The target is peptidyl-tRNA hydrolase from Methanolobus.

Target sequence: MKDMWEYKQVIVIPEDVEMSPGKLGVQVAHASITPILKNLNRFDEIKEWFDDGKQQKKVVLKIKNRSKLLNFRDKATDEGYICEVIRDAGRTEVEPGTITALGFFPMKSEDIDKLTKKLSLFS

Starting antibody Fv, each chain numbered sequentially: VH: QVQLVQSGPEVKKPGASVKVSCKASGYDISKYALSWVRQAPGQGLEWLGWILQWVRLTNYAQKFQGRVTMTTDTSTSTASMELRSLRSDDTAVYYCARPIAYPTVTSSSNNDEWSAPWGQGTLVTVSS VL: DIQMTQSPVSLSASVGDRVTITCRASQSIDYDLNWYQQKPGRAPKLLIYYASRLATGGPSRFSGRGSETEFSLTISSLQPEDFATYYCQQFDFLSSTFGQGTKLEIK

Folding the sequences together gives this model.
């Protein structure tokens, strides 16, 4: 039985950006922490995801390209979701300002699933 | 009903310190950030920083690092901002303000948490 | 350092006019932009948050648009109580910067 009340954080990666495994790991880390740092006043929600016995569940999904990722960000924003676009600073193997990830603030699985159910896991 | 009520006007000499207080009612000051913003006569708004008690963090604008201290006292529901080594160009109205924590898909539209109250302002005058 | 530039610095308009004030960020701030109204001798009042969302109790004639670096505030039909100074603000708990303000005066 799926725990639809379990808090999770969704991160979305565009497939048209070539990243080494190390680079991808760093971008996922940025996508995870940035929404938290920008919403520190949401104490109770962070605790439900982070607290003892909670494992900061994360799910990394994929989307075809950066254009679709930005359209998805705009849809999510219009529907009242909190998310942050991650752009590379240009000190790596991609151009400066390249969109590398979209990170959501953690929330109940039932709420984020409504938005992300058609996206596939990043395998 | 969320309100922020500040202490009265202050007149100080250069080199002194000032402490402006901000009493919150209608919410738990430990769960929400409180920002301080000032406005010199005829000028725009200038952000000084914020304090957030539940993470025990302060975040000061670089211009004020080393001169400003922000604190809270949860037992009296009061925040304070102290500015040290005052100069004439520190003459301004000082405001406390709670930043908006805007609603999400999971939030009640009528929740007090989505308001962004400001204190009435405290005039601090620095003159010789 | 994020810089916020408002345009125009001041403008004159008549009751009933449609007015638009713009705010440009020096780098992308996504939707992290608020608009405030300030009347003389008063504290600022939040009008728009998250670029386009009207604050509780705000008049529906105010609307915000934009994302990334380009933002605007529009008043669809100016009322006498709308003559004030308007500020945009970038804010995200990491930093905050106000625009320099736009003074809206009666013509």
């Amino acid at each position: 039985m799926k725990d639809m009340w379990e808090y999770k954080q969704v991160i979305v990666i565009p497939e048209d950006v070539e990243m080494s495994p190390g680079k991808l790991g760093v971008q996922v880390a940025h996508a995870s922490i940035t929404p938290i740092l920008k919403n520190l006043n949401r104490f109770d929600e962070i605790k439900e995801w982070f607290d003892d016995g909670k494992q900061q569940k994360k799910v990394v999904l994929k989307i075809k390209n950066r254009s679709k990722l930005l359209n998805f960000r705009d849809k999510a924003t219009d529907e009242g979701y909190i998310c942050e676009v991650i752009r590379d600073a240009g000190r790596t193997e991609v151009e400066p300002g390249t969109i590398t990830a979209l990170g959501f603030f953690p929330m109940k699985s039932e709420d984020i699933d409504k938005l992300t159910k058609k996206l596939s896991l990043f395998s | 009903q969320v309100q922020l009520v500040q202490s009265g006007p202050e007149v100080k000499k250069p080199g002194a310190s000032v402490k402006v207080s901000c009493k919150a009612s209608g919410y738990d000051i430990s769960k929400y950030a409180l920002s301080w913003v000032r406005q010199a006569p005829g000028q725009g708004l200038e952000w000084l920083g914020w304090i957030l008690q539940w993470v025990r963090l302060t975040n000061y604008a670089q211009k004020f690092q080393g001169r400003v201290t922000m604190t809270t006292d949860t037992s009296t529901s009061t925040a304070s901002m102290e500015l040290r080594s005052l100069r004439s160009d520190d003459t301004a109205v000082y405001y406390c303000a709670r930043p908006i924590a805007y609603p999400t898909v999971t939030s009640s539209s009528n929740n007090d948490e989505w308001s962004a109250p400001w204190g009435q302002g405290t005039l601090v005058t620095v003159s010789s | 350092d994020i810089q916020m530039t408002q345009s125009p610095v001041s403008l004159s308009a008549s009751v009933g006019d449609r007015v638009t004030i713009t705010c440009r960020a020096s780098q992308s701030i996504d939707y992290d932009l608020n608009w405030y109204q300030q009347k003389p001798g008063r504290a600022p009042k939040l009008l728009i948050y998250y670029a386009s969302r009207l604050a509780t109790g705000g008049p529906s004639r105010f609307s915000g648009r934009g994302s990334e670096t380009e933002f605007s505030l529009t008043i669809s039909s100016l009322q006498p109580e709308d003559f004030a100074t308007y500020y945009c603000q970038q804010f995200d708990f990491l930093s905050s910067t106000f625009g320099q303000g736009t003074k809206l005066e009666i013509k």

Every structure and outcome described here was predicted by computation, and none was measured.

The first step changed the third loop of both the heavy (H:) and light (L:) chains, with H:Thr106→Asn and L:Phe93→Met. The threonine had rested against the target's Asp111, and the phenylalanine against Lys38 and Asn41 (target residues carry no prefix). The design ranked higher, and both changes were kept. H:Asn106 moved to Met107, while L:Met93 lay along Lys38 through Asn41 and formed a backbone hydrogen bond with Lys38. Flexible methionine may have followed this helix end better than a rigid ring, although the credit cannot be divided.

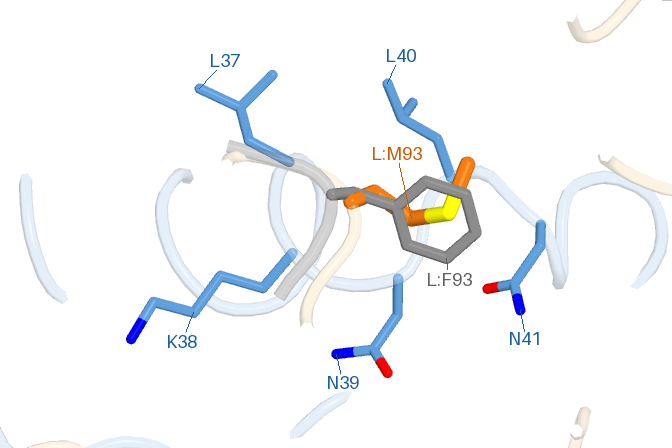
L:Phe93→Met beside target residues Leu37 to Asn41, with the old side chain gray, the new one orange and the target blue. Each close-up shows one of several predicted models, with close polar atoms joined by dashes; the discussion ignores those that don't recur across predictions.

Next came H:Thr104→Ser and H:Asn106→Gln, at residues that touched Ile82 and Met107 respectively. This pair ranked lower than the best design so far. Both replacements only grazed the target. Serine lacks the methyl group that probably helped threonine meet Ile82, and glutamine may have been too long for its site.

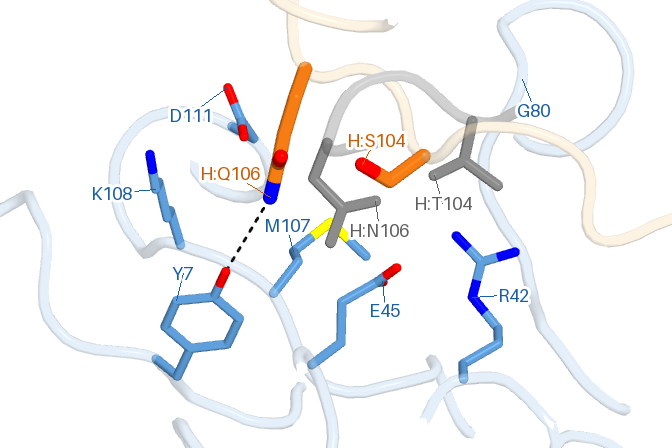
H:Asn106→Gln and H:Thr104→Ser, with Arg42, Glu45, Gly80, Met107 and Asp111.

L:Asp30→Gly and L:Leu94→Gly removed side chains from the first and third light loops. The aspartate had formed salt bridges with Arg73 and Arg87, though it sat near the like charge of Glu84, and the leucine had covered Leu37 and Lys38. A lower rank followed. Neither glycine held a steady contact, and L:Met93 lost its backbone bond, suggesting that the changes cost both contact and loop support.

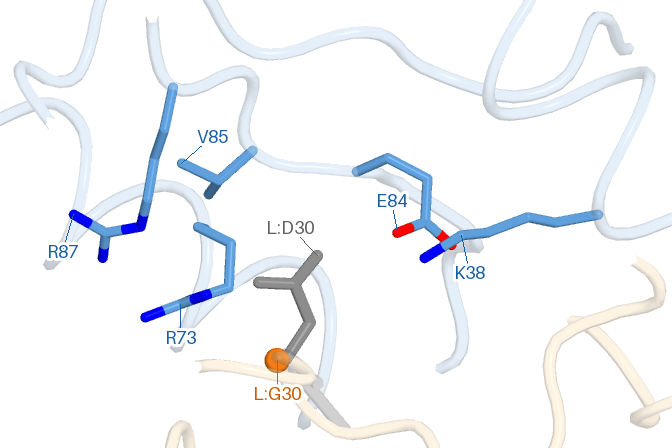
L:Asp30→Gly, with Arg73, Glu84, Val85 and Arg87.

The following step made L:Tyr31→Ile and L:Arg53→Leu. The tyrosine lay across Arg73 and Thr77 on a target helix and hydrogen-bonded to Asp74, while the arginine, in the second light loop, bonded to the backbone of Thr77. The design ranked far lower. Both new side chains still touched the helix, but neither could supply a hydrogen bond, so hydrophobic contact alone appeared insufficient here.

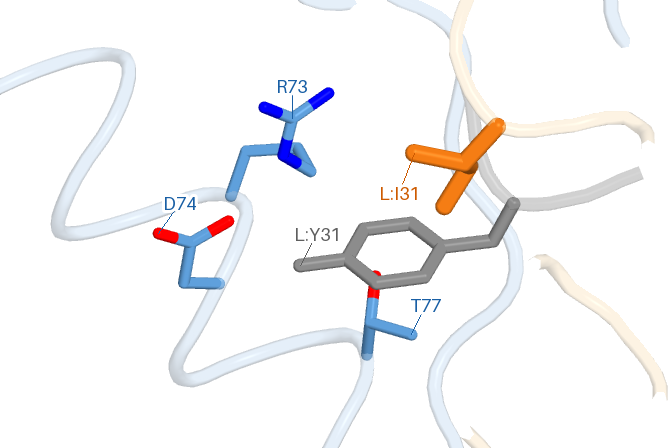
L:Tyr31→Ile, with Arg73, Asp74 and Thr77.

In the third heavy loop, H:Ala101→Gln replaced a residue that only brushed Asn41 and Arg42, and H:Asn106→Ser replaced one that leaned on Met107. Together they ranked higher and were carried forward. The glutamine reached Arg42, and the serine hydrogen-bonded to Asp111. Extra reach plausibly suited the first site, and a short polar group the second.

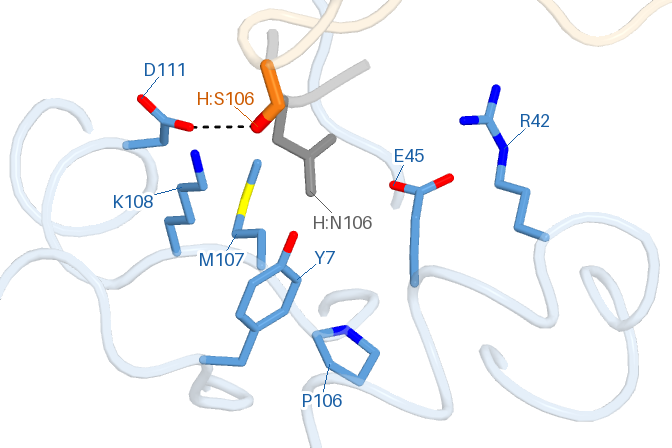
H:Asn106→Ser, with Met107, Lys108 and Asp111.

H:Val55→Ile was then paired with H:Val105→Thr. The first valine, in the second heavy loop, touched Phe43. The other sat against Gly80, Tyr81 and Asp111, with a backbone hydrogen bond to Gly80. This combination ranked far below the best design so far. The isoleucine met Leu40 instead of Phe43, and the threonine kept the backbone bond but lay only against Tyr81. Either loss of close fit could have contributed.

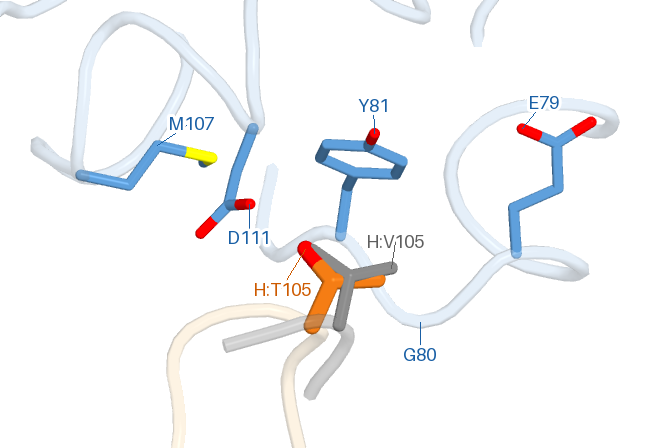
H:Val105→Thr, with Gly80, Tyr81 and Asp111.

Another step combined H:Val105→Leu, at the same site beside Gly80 and Tyr81, with L:Ser28→Arg, where the serine touched Arg87. The rank fell steeply. Leucine still met Tyr81 and Asp111 but lost the bond to Gly80, and the new arginine put a positive charge next to Arg87. A disturbed backbone and charge repulsion were both plausible causes.

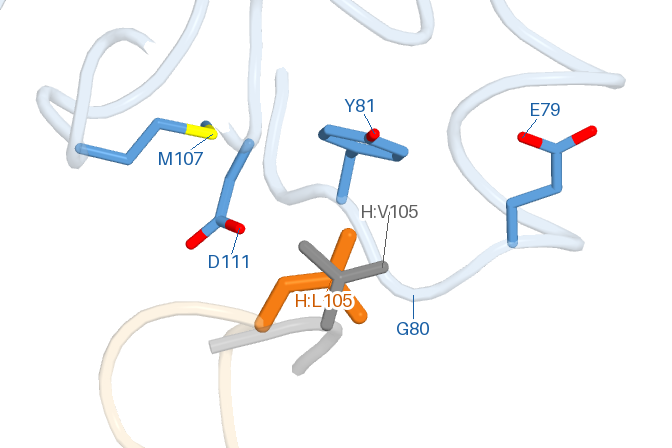
H:Val105→Leu, with Gly80, Tyr81 and Asp111.

H:Trp54→Tyr and H:Leu57→Thr altered the second heavy loop, where the tryptophan rested on Phe43 and the leucine hardly reached Leu40. The result ranked higher and became the best design so far. Tyrosine preserved the Phe43 contact and added a hydrogen bond to Asp44, with which H:Lys31 regained a salt bridge lost in the first step. H:Thr57 made no steady contact, so engaging Asp44 was the likelier source of the gain.

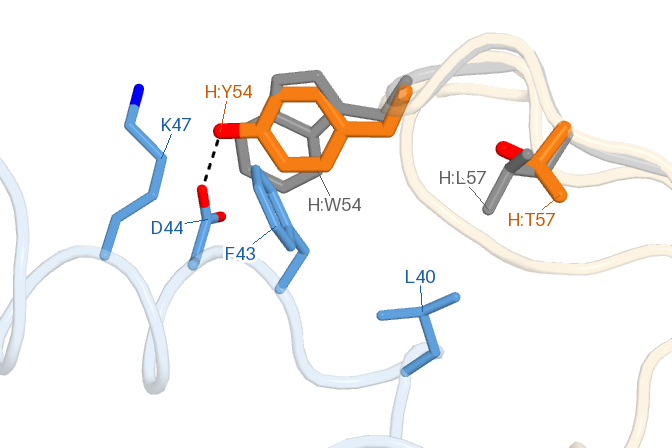
H:Trp54→Tyr and H:Leu57→Thr, with Leu40, Phe43 and Asp44.

H:Tyr54→Val and L:Tyr31→Asn then replaced the tyrosine at Phe43 and Asp44 and the one at Arg73, Asp74 and Thr77. They left the design ranked lower. Valine touched Phe43 but could not bond to Asp44, and the H:Lys31 salt bridge went too. Asparagine was apparently too short to engage its helix.

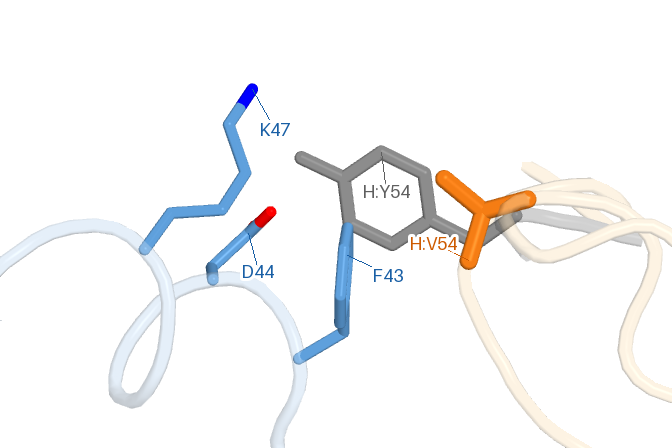
H:Tyr54→Val, with Phe43, Asp44 and Lys47.

With H:Leu52→Glu and L:Tyr31→His, an acid replaced a leucine resting on Leu40, and a smaller ring replaced the tyrosine bonded to Asp74. This design ranked far lower. Its placement on the target was too uncertain for any contacts to be read. A charge against Leu40 or the loss of tyrosine's reach could have been responsible, but both explanations were conjecture.

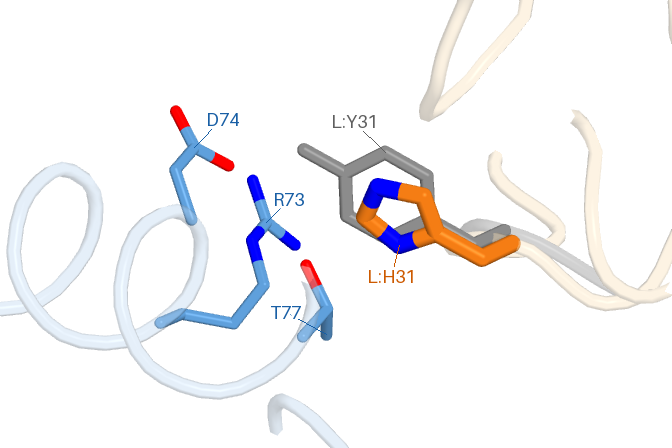
L:Tyr31→His, with Arg73, Asp74 and Thr77.

H:Val105→Ile and L:Asp92→Glu each added a carbon, the first at Gly80 and Tyr81, the second at a salt bridge with Lys38. The pair ranked much lower. Isoleucine reproduced the valine's contacts, and glutamate kept the salt bridge but came near Glu84. Next door, L:Met93 lost its backbone bond and its contacts with Asn39 and Leu40. The longer acid may have displaced that loop, though a cost from isoleucine could not be excluded.

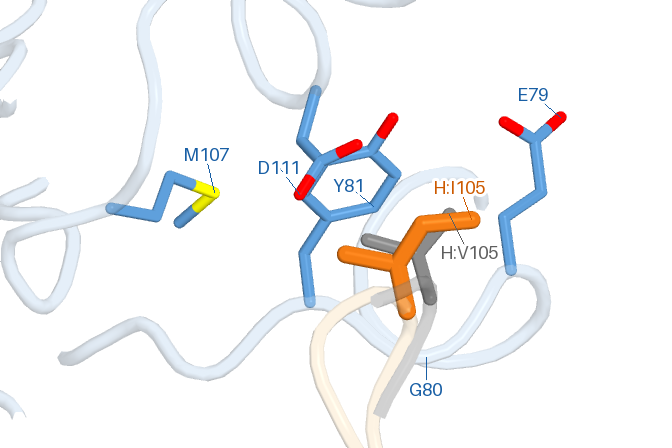
H:Val105→Ile, with Gly80, Tyr81 and Asp111.

The next changes were H:Thr104→Tyr, at the Ile82 contact, and L:Asp30→Glu, at the salt bridge with Arg73. They ranked below the best design so far. Yet tyrosine spread over Glu45, Ile82, Phe105 and Met107, and glutamate retained the bridge while touching Val85. The contacts did not explain the decline.

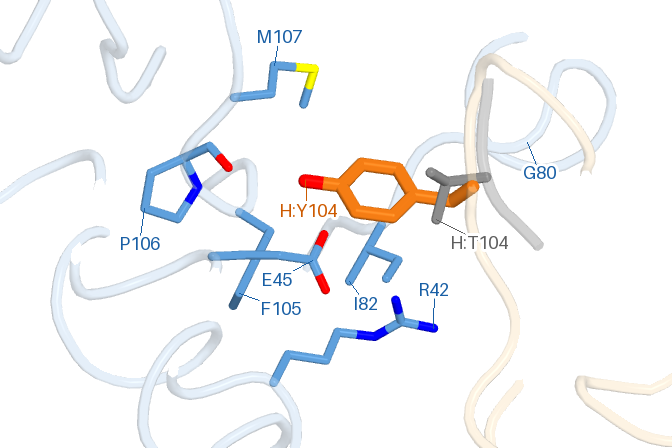
H:Thr104→Tyr, with Glu45, Ile82, Phe105 and Met107.

H:Val55→Met lengthened a side chain touching Phe43, while L:Ser28→Gly removed one that just skimmed Arg87. The ranking went down. Methionine still met Phe43 and glycine had no lasting contact, but H:Lys31 lost its salt bridge to Asp44. The longer side chain may have unsettled that patch, or glycine may have loosened its own loop.

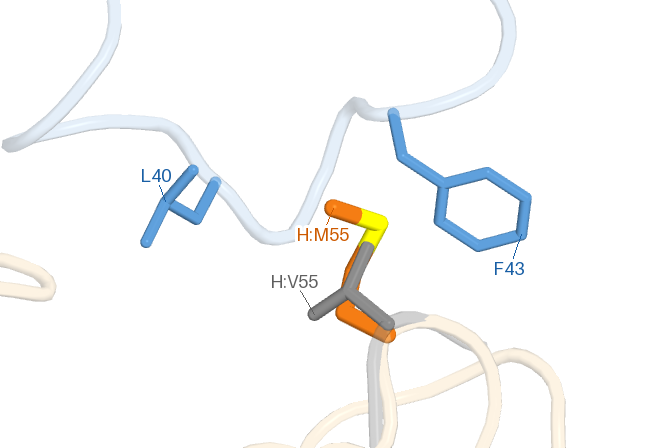
H:Val55→Met, with Leu40 and Phe43.

H:Val105→His and L:Tyr31→Lys exchanged the valine at Gly80 and Tyr81 and the tyrosine at Arg73, Asp74 and Thr77. A far lower rank resulted. Histidine bonded to Tyr81 and the backbone of Glu79 but gave up the Gly80 bond, and lysine engaged only Thr77. Every design lacking L:Tyr31 had ranked lower, which suggested that its ring and hydroxyl both mattered, although it was never changed alone.

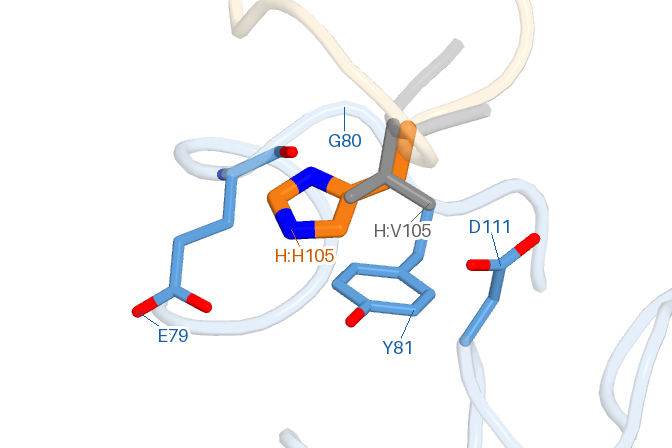
H:Val105→His, with Glu79, Gly80 and Tyr81.

H:Leu52→Phe, at the Leu40 contact, was tried with H:Val105→Pro, at the backbone bond to Gly80. The design ranked about level with the best design so far, and neither change was kept. Phenylalanine extended to Asn41 and Phe43. Proline, which has no backbone NH, lost the bond but nestled against Gly80, Tyr81, Met107 and Asp111, while H:Ser106 gained a bond to the Lys108 backbone. Added contact may have offset the loss, hinting that a compact nonpolar shape mattered more at H:105 than the bond itself.

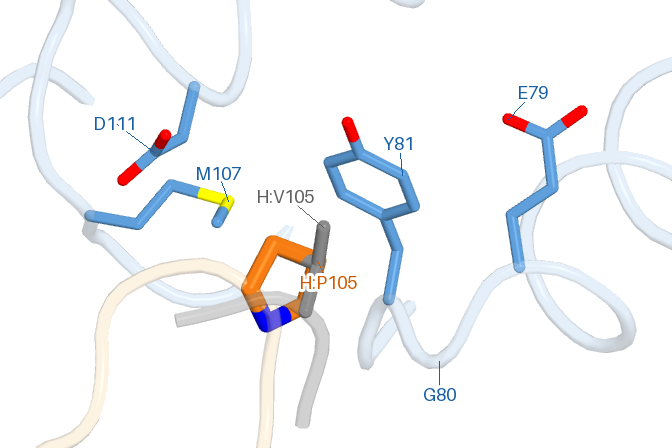
H:Val105→Pro, with Gly80, Tyr81, Met107 and Asp111.

H:Tyr54→Gln was combined with L:Asp32→Tyr. The heavy-chain tyrosine touched Phe43 and bonded to Asp44, whereas the aspartate, in the first light loop, sat near the like charge of Glu84 and no longer had its original salt bridge to Lys38. This step ranked higher, and both changes stayed. Glutamine preserved the Phe43 contact and the Asp44 bond without a ring. L:Tyr32 lay against Lys38 and Glu84 and hydrogen-bonded to Asn39 and Glu84. Trading repulsion for hydrogen bonds probably helped, even though L:Asp92 lost its salt bridge to Lys38.

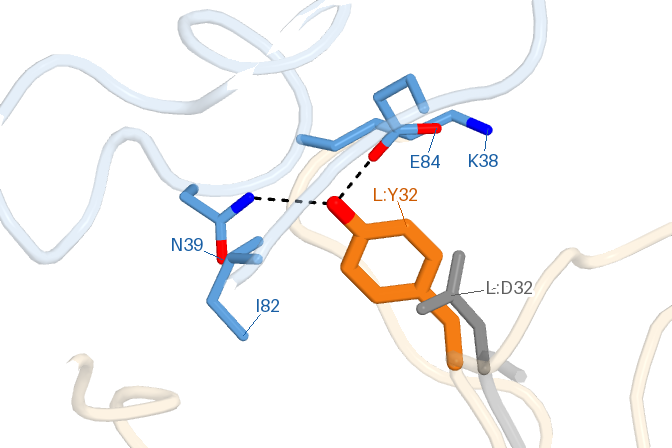
L:Asp32→Tyr, with Lys38, Asn39, Ile82 and Glu84.

That design was the best overall, ranking far higher than the start, with a confidently predicted interface. It carried H:Trp54→Gln, H:Leu57→Thr, H:Ala101→Gln, H:Thr106→Ser, L:Asp32→Tyr and L:Phe93→Met.

Final sequence: VH: QVQLVQSGPEVKKPGASVKVSCKASGYDISKYALSWVRQAPGQGLEWLGWILQQVRTTNYAQKFQGRVTMTTDTSTSTASMELRSLRSDDTAVYYCARPIQYPTVSSSSNNDEWSAPWGQGTLVTVSS VL: DIQMTQSPVSLSASVGDRVTITCRASQSIDYYLNWYQQKPGRAPKLLIYYASRLATGGPSRFSGRGSETEFSLTISSLQPEDFATYYCQQFDMLSSTFGQGTKLEIK

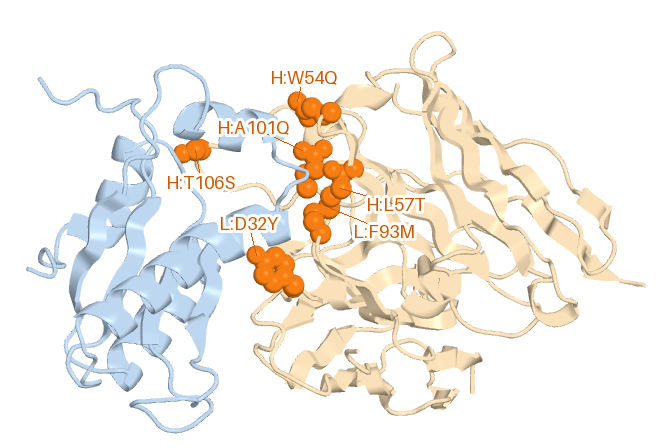
The whole final complex, with the target pale blue, the binder pale orange and the side chains that differ from the start as orange spheres.

For this target, the predictions favored side chains that combine close contact with a well-placed hydrogen bond, though paired changes leave each position's share uncertain. In the light chain, that meant tyrosine at L:31 for Arg73, Asp74 and Thr77, and tyrosine at L:32 between Lys38, Asn39 and Glu84. Flexible L:Met93 and hydrophobic L:Leu94 covered the stretch from Leu37 to Asn41, L:Arg53 bonded to the target's backbone, and the framework acid L:Glu68 paired with Arg73 and Arg87.

In the heavy chain, they favored a hydrogen-bond donor at H:54 for Asp44, supported by H:Lys31, with nonpolar H:Leu52 and H:Val55 against Leu40 and Phe43. The third loop did best with glutamine at H:101 near Asn41, threonine at H:104 against Ile82, a compact nonpolar residue at H:105 against Gly80 and Tyr81, and a small polar one at H:106 for Asp111.

The predictions argued against larger or polar residues at H:105, replacing L:Tyr31, lengthening the acids at L:30 and L:92, substituting glycine at contact sites, and adding like charge beside Glu84 or Arg87. Touching more of the target did not by itself earn a higher rank.